The target is a Streptomyces oxidoreductase C-terminal domain-containing protein: MPGNTLTLRGTSGGGDGWSVCRLRGDRLTAVLAVDRPRDLAQARRLITAATPVDPGRIADPDAPLKTAARAAVGEAVGAV

The starting antibody Fv, numbered sequentially along each chain: VH: EVQLVESGGGLVQPGGSLRLSCAASGFTFSLHKMNWVRQAPGKGLEWVGFIRSKLYGETTEYSTSVKGRFTISRDNSKNTLYLQMNSLRAEDTAVYYCARAKVDKGFVFWGQGTLVTVSS VL: DIQMTQSPSSLSASVGDRVTITCRASSSLDSVHWYQQKPGKAPKLLIYDTSSLQSGVPSRFSGSGSGTDYTLTISSLQPEDFATYYCQQDSYRPYTFGQGTKLEIK

Co-folded model of the target and the binder:
Amino acid sequence: MPGNTLTLRGTSGGGDGWSVCRLRGDRLTAVLAVDRPRDLAQARRLITAATPVDPGRIADPDAPLKTAARAAVGEAVGAV
Amino acid sequence: EVQLVESGGGLVQPGGSLRLSCAASGFTFSLHKMNWVRQAPGKGLEWVGFIRSKLYGETTEYSTSVKGRFTISRDNSKNTLYLQMNSLRAEDTAVYYCARAKVDKGFVFWGQGTLVTVSS
Amino acid sequence: DIQMTQSPSSLSASVGDRVTITCRASSSLDSVHWYQQKPGKAPKLLIYDTSSLQSGVPSRFSGSGSGTDYTLTISSLQPEDFATYYCQQDSYRPYTFGQGTKLEIK
């Protein structure tokens, strides 16, 4: 689905870490992270590599962002 | 100051049930995921499960050892976390801790624990 | 489930010794946390995110590692450091702890 989607991870205003991820289709395009250093690091890698992601995994605040990555090989190589 | 105080532990027979409570104070309880962690006597720590914050629908996850037998719930109006334990087994004998994690920092806040003994 | 195996399971050491405890995960992790526990007390967080020192923890404690191999080091053991130490992962659910390393006075 084209267009931008903002996905909150965690709870702002609770005194704990949170982040907001911006998606365009199945690509992560931006991240804002407050006290979520793993989100910041992993999101930067996904953004820089333009790695396709599962938006449902991005929306799971208890899953590492790197687990949202889809296999980069399936479409190009023919291996399923 | 964050405080977590467990209660409701005691002696119960195998196959029995028990409900633990954890009274929380010093933070906005409804905004935070809450955890149960247990420790059998003389043994290591075992994560039991968690319940998500209100924003995330208060959904739960459990370790494989307790899934289907234990239910975590919360009452945000009372700042209280619960653990309903059913079909108790001897291996469930442990001190049960209420714990709050900080994101990427592990379990920063712990209660004092409450002892559950499952014995004939 | 991710298994976390600590080595050694127990260790005898003297005040002033350098102590290293290892934690090996069955799969690659983002990081681990380390806890200290004294008898009759709840665990206390020491090191989070592999190498970051929790507030109030003495600088003689340090952590390192990546992937499947992580270590906790006490550079000069003090009398108050005799306790049981646990590593813990929260990269994947269910969250899991190592079995513990009991550090005893020699």

All structures and effects on binding described here come from computation, not from experiment.

What do glutamine in place of heavy Asp104 and alanine in place of light Ser91 do to affinity?

They raise predicted affinity, and this variant becomes the working design. In CDR-H3, the aspartate's salt bridge to target Arg38 gives way to hydrogen bonds with the Arg38 backbone and Asp39. A neutral amide may suit this patch of mixed charge better than an acid. Light 91 stays peripheral, though its contribution cannot be separated.

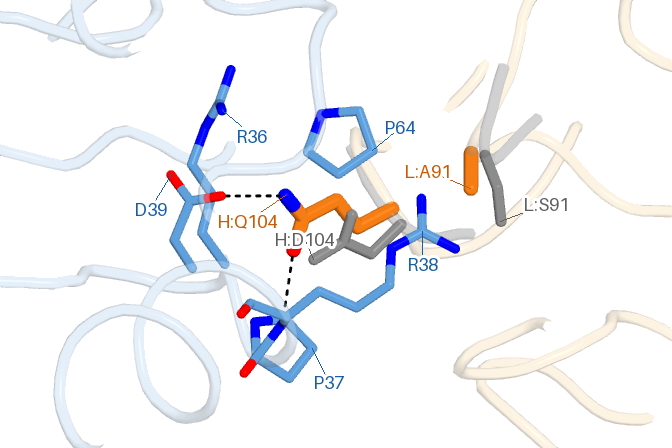
Heavy Gln104 and light Ala91 with target Arg38, Asp39 and Pro64 (old side chains gray, new orange, target blue). Here and below, any dashes link polar atoms that lie close in one sampled model; the text follows the consensus of the predictions, so the two can differ.

Should a variant with proline in place of heavy Tyr56, serine in place of light Asp30 and phenylalanine in place of light Tyr92 bind worse than the working design?

Yes, it is predicted to bind worse and is dropped. In CDR-H2, proline loses the tyrosine's hydrogen bonds to the backbone of target Leu8 and Gly10. In CDR-L1, serine still bonds to target Gln42 but lacks the charge to pair with Lys66. The light 92 ring moves from target Pro64 to Arg57 and Thr67.

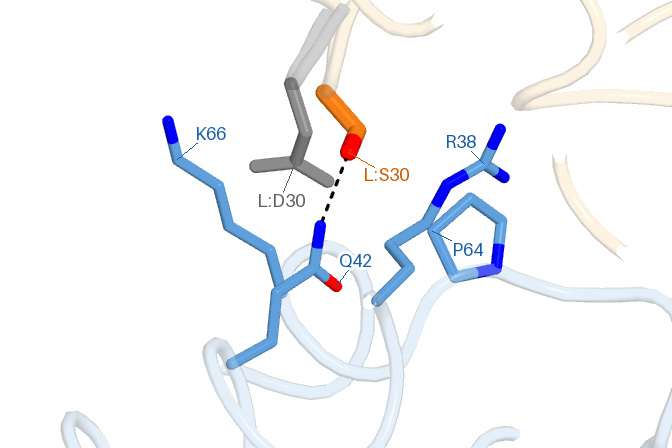
Light Ser30 near target Gln42 and Lys66, with the old binder laid onto the new pose.

With glutamate in place of both light Asp30 and light Asp49, how does binding compare?

Predicted binding is comparable, so the working design stands. The longer acids add salt bridges to target Arg45 and Arg38, but hydrogen bonds to target Gln42, Gly14 and Leu8 disappear. Gains and losses may cancel.

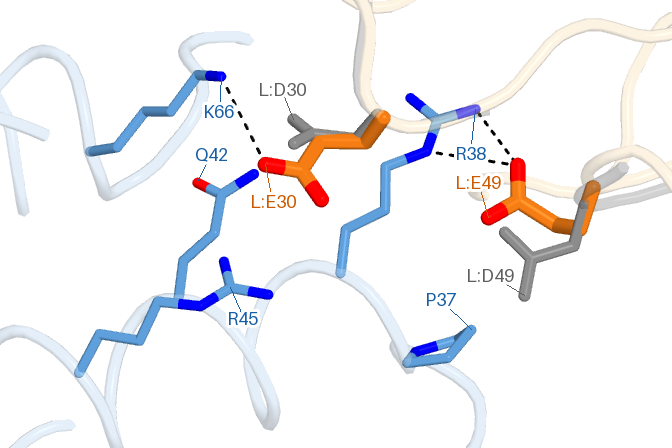
Light Glu30 and Glu49 with target Arg38, Arg45 and Lys66.

Do arginine in place of heavy Lys105, glutamate in place of light Asp90 and proline in place of light Arg93 enhance binding?

Yes, modelled binding improves, and all three are kept. The CDR-H3 arginine retains the salt bridge to target Asp35 and also rests against Pro37. Both CDR-L3 mutations give up salt bridges, to target Arg38 and Asp60, but light Asp49 now pairs with Arg38 and heavy Gln104 reaches the target Asp39 backbone. A better-seated CDR-H3 may outweigh the losses.

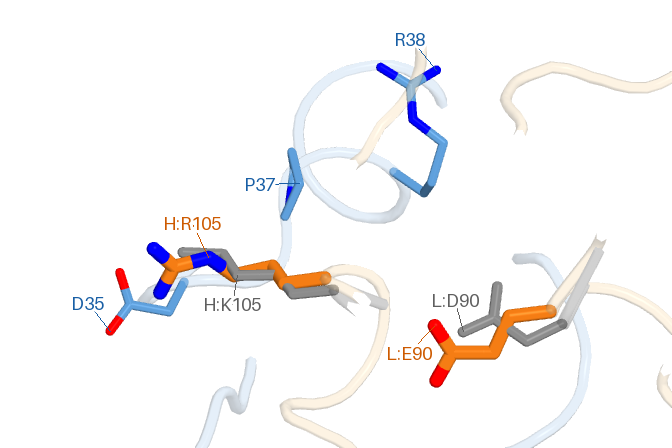
Heavy Arg105 and light Glu90 with target Asp35, Pro37 and Arg38.

How do glycine in place of heavy Tyr56 and leucine in place of heavy Arg105 affect affinity?

They sharply reduce predicted affinity and are discarded. No reliable pose emerges, so the new contacts are unknown. Glycine has no ring to lay against target Gly10 and Pro61, and leucine no charge for Asp35; either loss could matter.

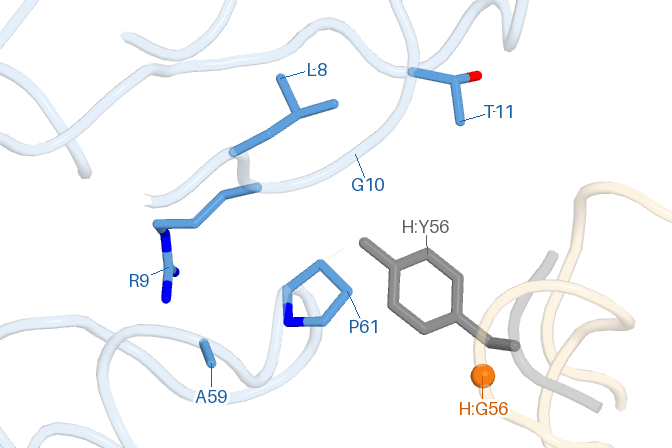
Glycine in place of heavy Tyr56, with target Gly10 and Pro61.

Would threonine in place of heavy Tyr56, glutamine in place of heavy Arg100 and valine in place of light Asp49 weaken binding?

Yes, predicted binding is far weaker, and none is kept. Threonine touches target Pro61 but misses the Gly10 backbone, while valine in CDR-L2 meets target Arg38 without balancing its charge. Heavy 100 makes little contact before or after.

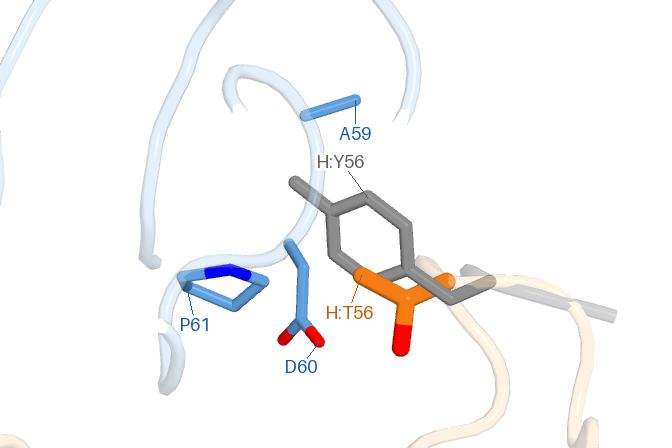
Heavy Thr56 near target Pro61, with the old binder overlaid on the new pose.

With methionine in place of heavy Leu31 and alanine in place of light Asp49, how does the binder fare?

It is predicted to bind far worse and is set aside. Methionine in CDR-H1 still lies against target Thr11 and adds Gly14. Alanine loses both the contact with target Pro37 and the salt bridge to Arg38, making it the likelier cause.

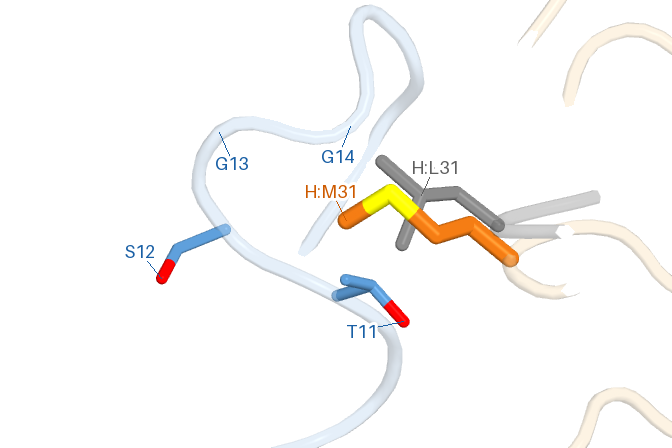
Heavy Met31 with target Thr11 and Gly14.

Do serine in place of heavy Tyr56 and lysine in place of light Tyr92 strengthen binding?

No, computed binding falls steeply, and both tyrosines stay. Serine loses the hydrogen bond to target Gly10 and only grazes Pro61, while lysine leaves target Pro64. Aromatic rings often stack well on prolines, which may be what both replacements lack.

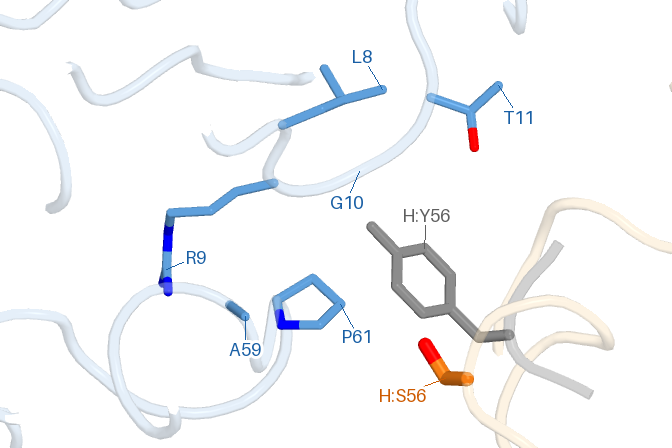
Heavy Ser56 with target Gly10 and Pro61.

What happens to affinity with aspartate in place of heavy Ser53 and asparagine in place of heavy Leu55?

Predicted affinity rises, and both join the working design. The old CDR-H2 residues hardly reach target Thr11, whereas each new one hydrogen-bonds to it, suggesting that its hydroxyl favors polar partners. Heavy Arg105 also gains a salt bridge to target Asp16 and a hydrogen bond to the Asp35 backbone.

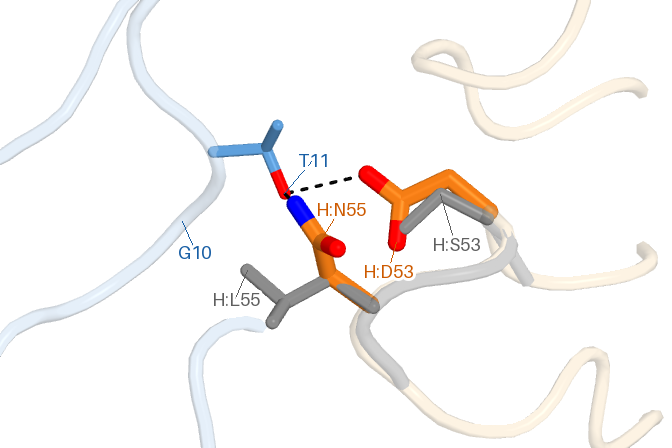
Heavy Asp53 and Asn55 with target Gly10 and Thr11.

Should a variant with lysine in place of heavy His32, leucine in place of heavy Gln104 and lysine in place of heavy Arg105 bind worse?

Yes, far worse by prediction, so it is dropped. The complex cannot be placed with confidence. The mutations plausibly disrupt the bonds from histidine to target Gly14, glutamine to Arg38 and Asp39, and arginine to Asp16, in unknown proportion.

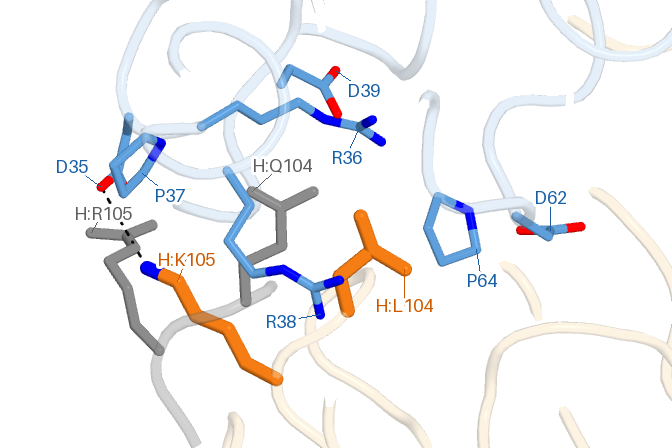
Heavy Leu104 and Lys105 with target Asp35, Arg38 and Asp39.

With glutamate in place of light Asp49 and leucine in place of light Tyr92, how does binding compare?

Modelled binding is worse, and neither is kept. Glutamate preserves the salt bridge to target Arg38 but not the Pro37 contact, leucine trades target Pro64 for Val80, and heavy Arg105 loses target Asp16. Glutamate appeared earlier in a neutral variant, which tentatively points to the missing ring.

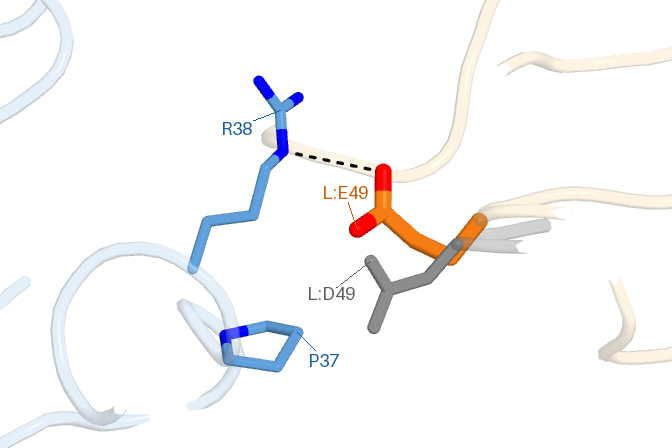
Light Glu49 with target Pro37 and Arg38.

Do asparagine in place of heavy Asp53, leucine in place of heavy Tyr56 and methionine in place of heavy Gln104 enhance binding?

No, they greatly reduce predicted binding and are rejected. Without a dependable pose, the explanation rests on chemistry: leucine and methionine lack the polar groups likely needed to hold the target backbone at Gly10, Arg38 and Asp39.

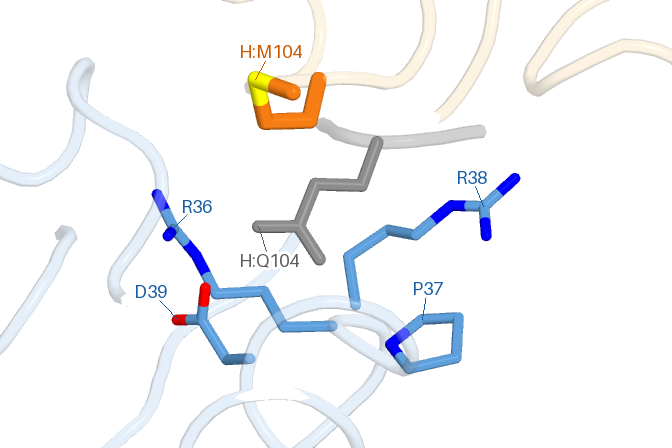
Heavy Met104 with target Arg36 through Asp39.

What do asparagine in place of light Asp30, tyrosine in place of light Asp49 and threonine in place of light Pro93 do to affinity?

They lower predicted affinity greatly and are not retained. The salt bridges to target Lys66 and Arg38 vanish, threonine finds no lasting partner, and the pose shifts. Tyrosine's new hydrogen bond to target Gln42 seems a poor substitute for acids facing this basic surface.

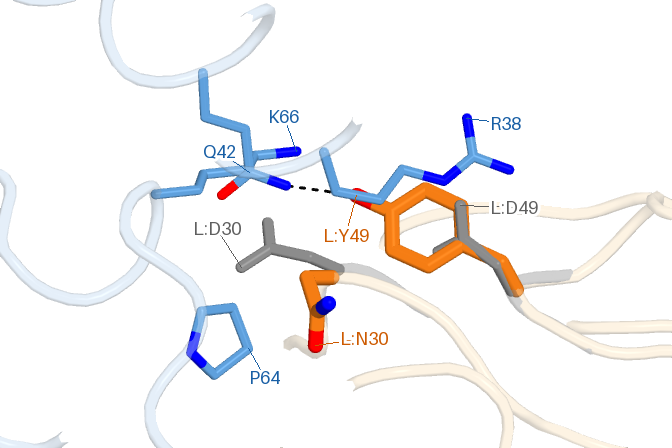
Light Asn30 and Tyr49 near target Arg38, Gln42 and Lys66, with the old binder laid onto the new pose.

Would phenylalanine in place of heavy Ala101 and asparagine in place of heavy Val103 weaken binding?

Yes, weaker binding is expected, so the working design stands. Valine nestles against target Asp16, Gly17 and Arg36, with its backbone bonded to Asp16. Asparagine keeps Arg36 but bonds to target Pro61 and Asp62 instead, perhaps unsettling CDR-H3. Phenylalanine adds bulk with almost no contact.

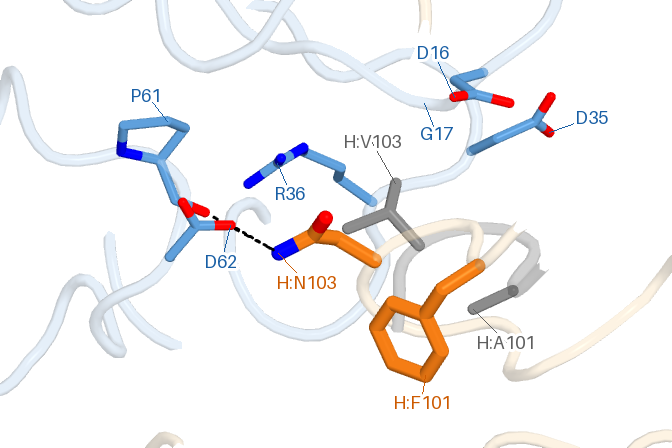
Heavy Phe101 and Asn103 with target Asp16, Arg36, Pro61 and Asp62.

With glutamine in place of heavy Leu31 and threonine in place of heavy Tyr56, how does the variant compare?

It binds far worse in the prediction and is discarded. Glutamine preserves leucine's contacts with target Thr11 and Gly14, so suspicion falls on threonine, which loses the grip on Gly10 and Pro61. Heavy Asn55 and Val103 also lose hydrogen bonds.

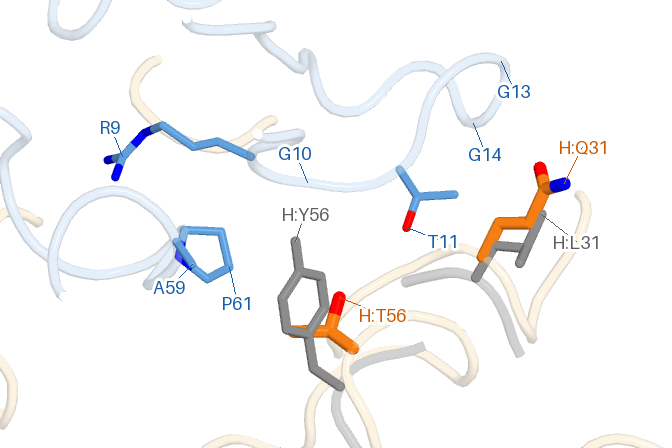
Heavy Gln31 and Thr56 with target Gly10, Thr11, Gly14 and Pro61.

Do alanine in place of heavy Leu31 and lysine in place of heavy Ala101 improve binding?

No, computed binding declines, and neither is adopted. Alanine seems too short to reach target Thr11. Lysine forms no salt bridge with nearby target Asp16, and heavy Arg105 loses its own.

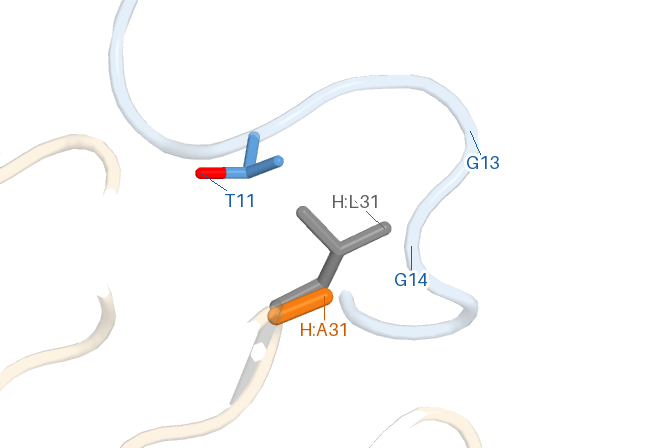
Heavy Ala31 with target Thr11 and Gly14.

How do threonine in place of heavy Asp53, glutamate in place of heavy Gln104 and tyrosine in place of light Asp49 affect affinity?

Predicted affinity drops sharply, and none is kept. Threonine loses the hydrogen bond to target Thr11, and tyrosine the salt bridge to target Arg38. Glutamate retains glutamine's bonds to the target backbone but brings a negative charge beside Asp39, which probably repels it.

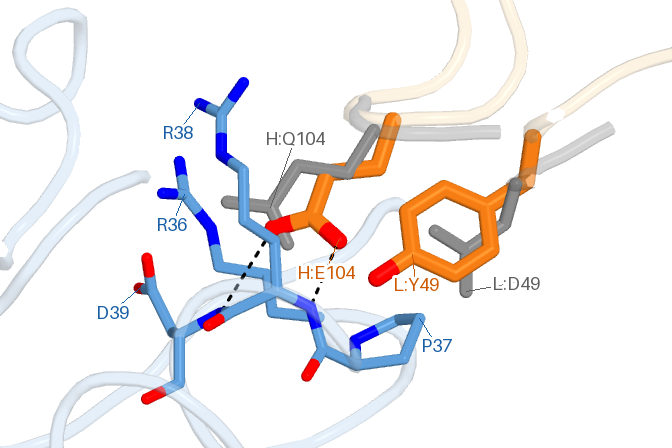
Heavy Glu104 and light Tyr49 with target Pro37, Arg38 and Asp39.

Which design comes out best overall?

It is the one carrying heavy Asp53, Asn55, Gln104 and Arg105 with light Glu90, Ala91 and Pro93. It is predicted to bind far better than the start, with a confidently modelled interface.

Its sequence: VH: EVQLVESGGGLVQPGGSLRLSCAASGFTFSLHKMNWVRQAPGKGLEWVGFIRDKNYGETTEYSTSVKGRFTISRDNSKNTLYLQMNSLRAEDTAVYYCARAKVQRGFVFWGQGTLVTVSS VL: DIQMTQSPSSLSASVGDRVTITCRASSSLDSVHWYQQKPGKAPKLLIYDTSSLQSGVPSRFSGSGSGTDYTLTISSLQPEDFATYYCQQEAYPPYTFGQGTKLEIK

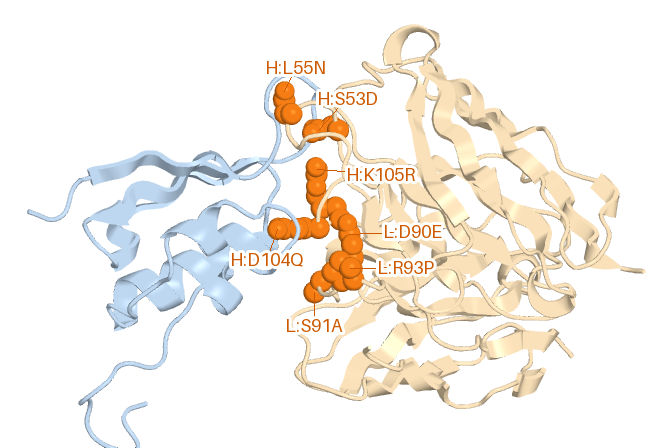
The final complex, with the target pale blue, the binder pale orange and side chains that differ from the start as orange spheres.

What does this target want from a binder?

The predictions favor a CDR-H3 matched to the mixed charges from target Asp35 to Asp39: a neutral amide at heavy 104 for the backbone and Asp39, and arginine at heavy 105 for Asp35 and nearby Asp16, supported by a compact valine at heavy 103. Along the target's glycine-rich loop, they favor tyrosine at heavy 56 spanning Gly10 and Pro61, short hydrogen-bonding side chains at heavy 53 and 55 for Thr11, and enough bulk at heavy 31 to reach Thr11 and Gly14. Heavy His32 holds the target Gly14 backbone, while heavy Lys33, Phe50 and Arg52 surround target Asp62, though those three remain untested.

On the light chain, the predictions favor acids at 30 and 49, facing target Lys66 and Arg38, and tyrosine at 92 against target Pro64. They disfavor variants that remove the heavy Tyr56 ring, neutralize light 49, enlarge heavy 101, or make heavy 104 acidic or hydrophobic. Because the mutations come in groups, each of these preferences is an inference rather than an isolated effect.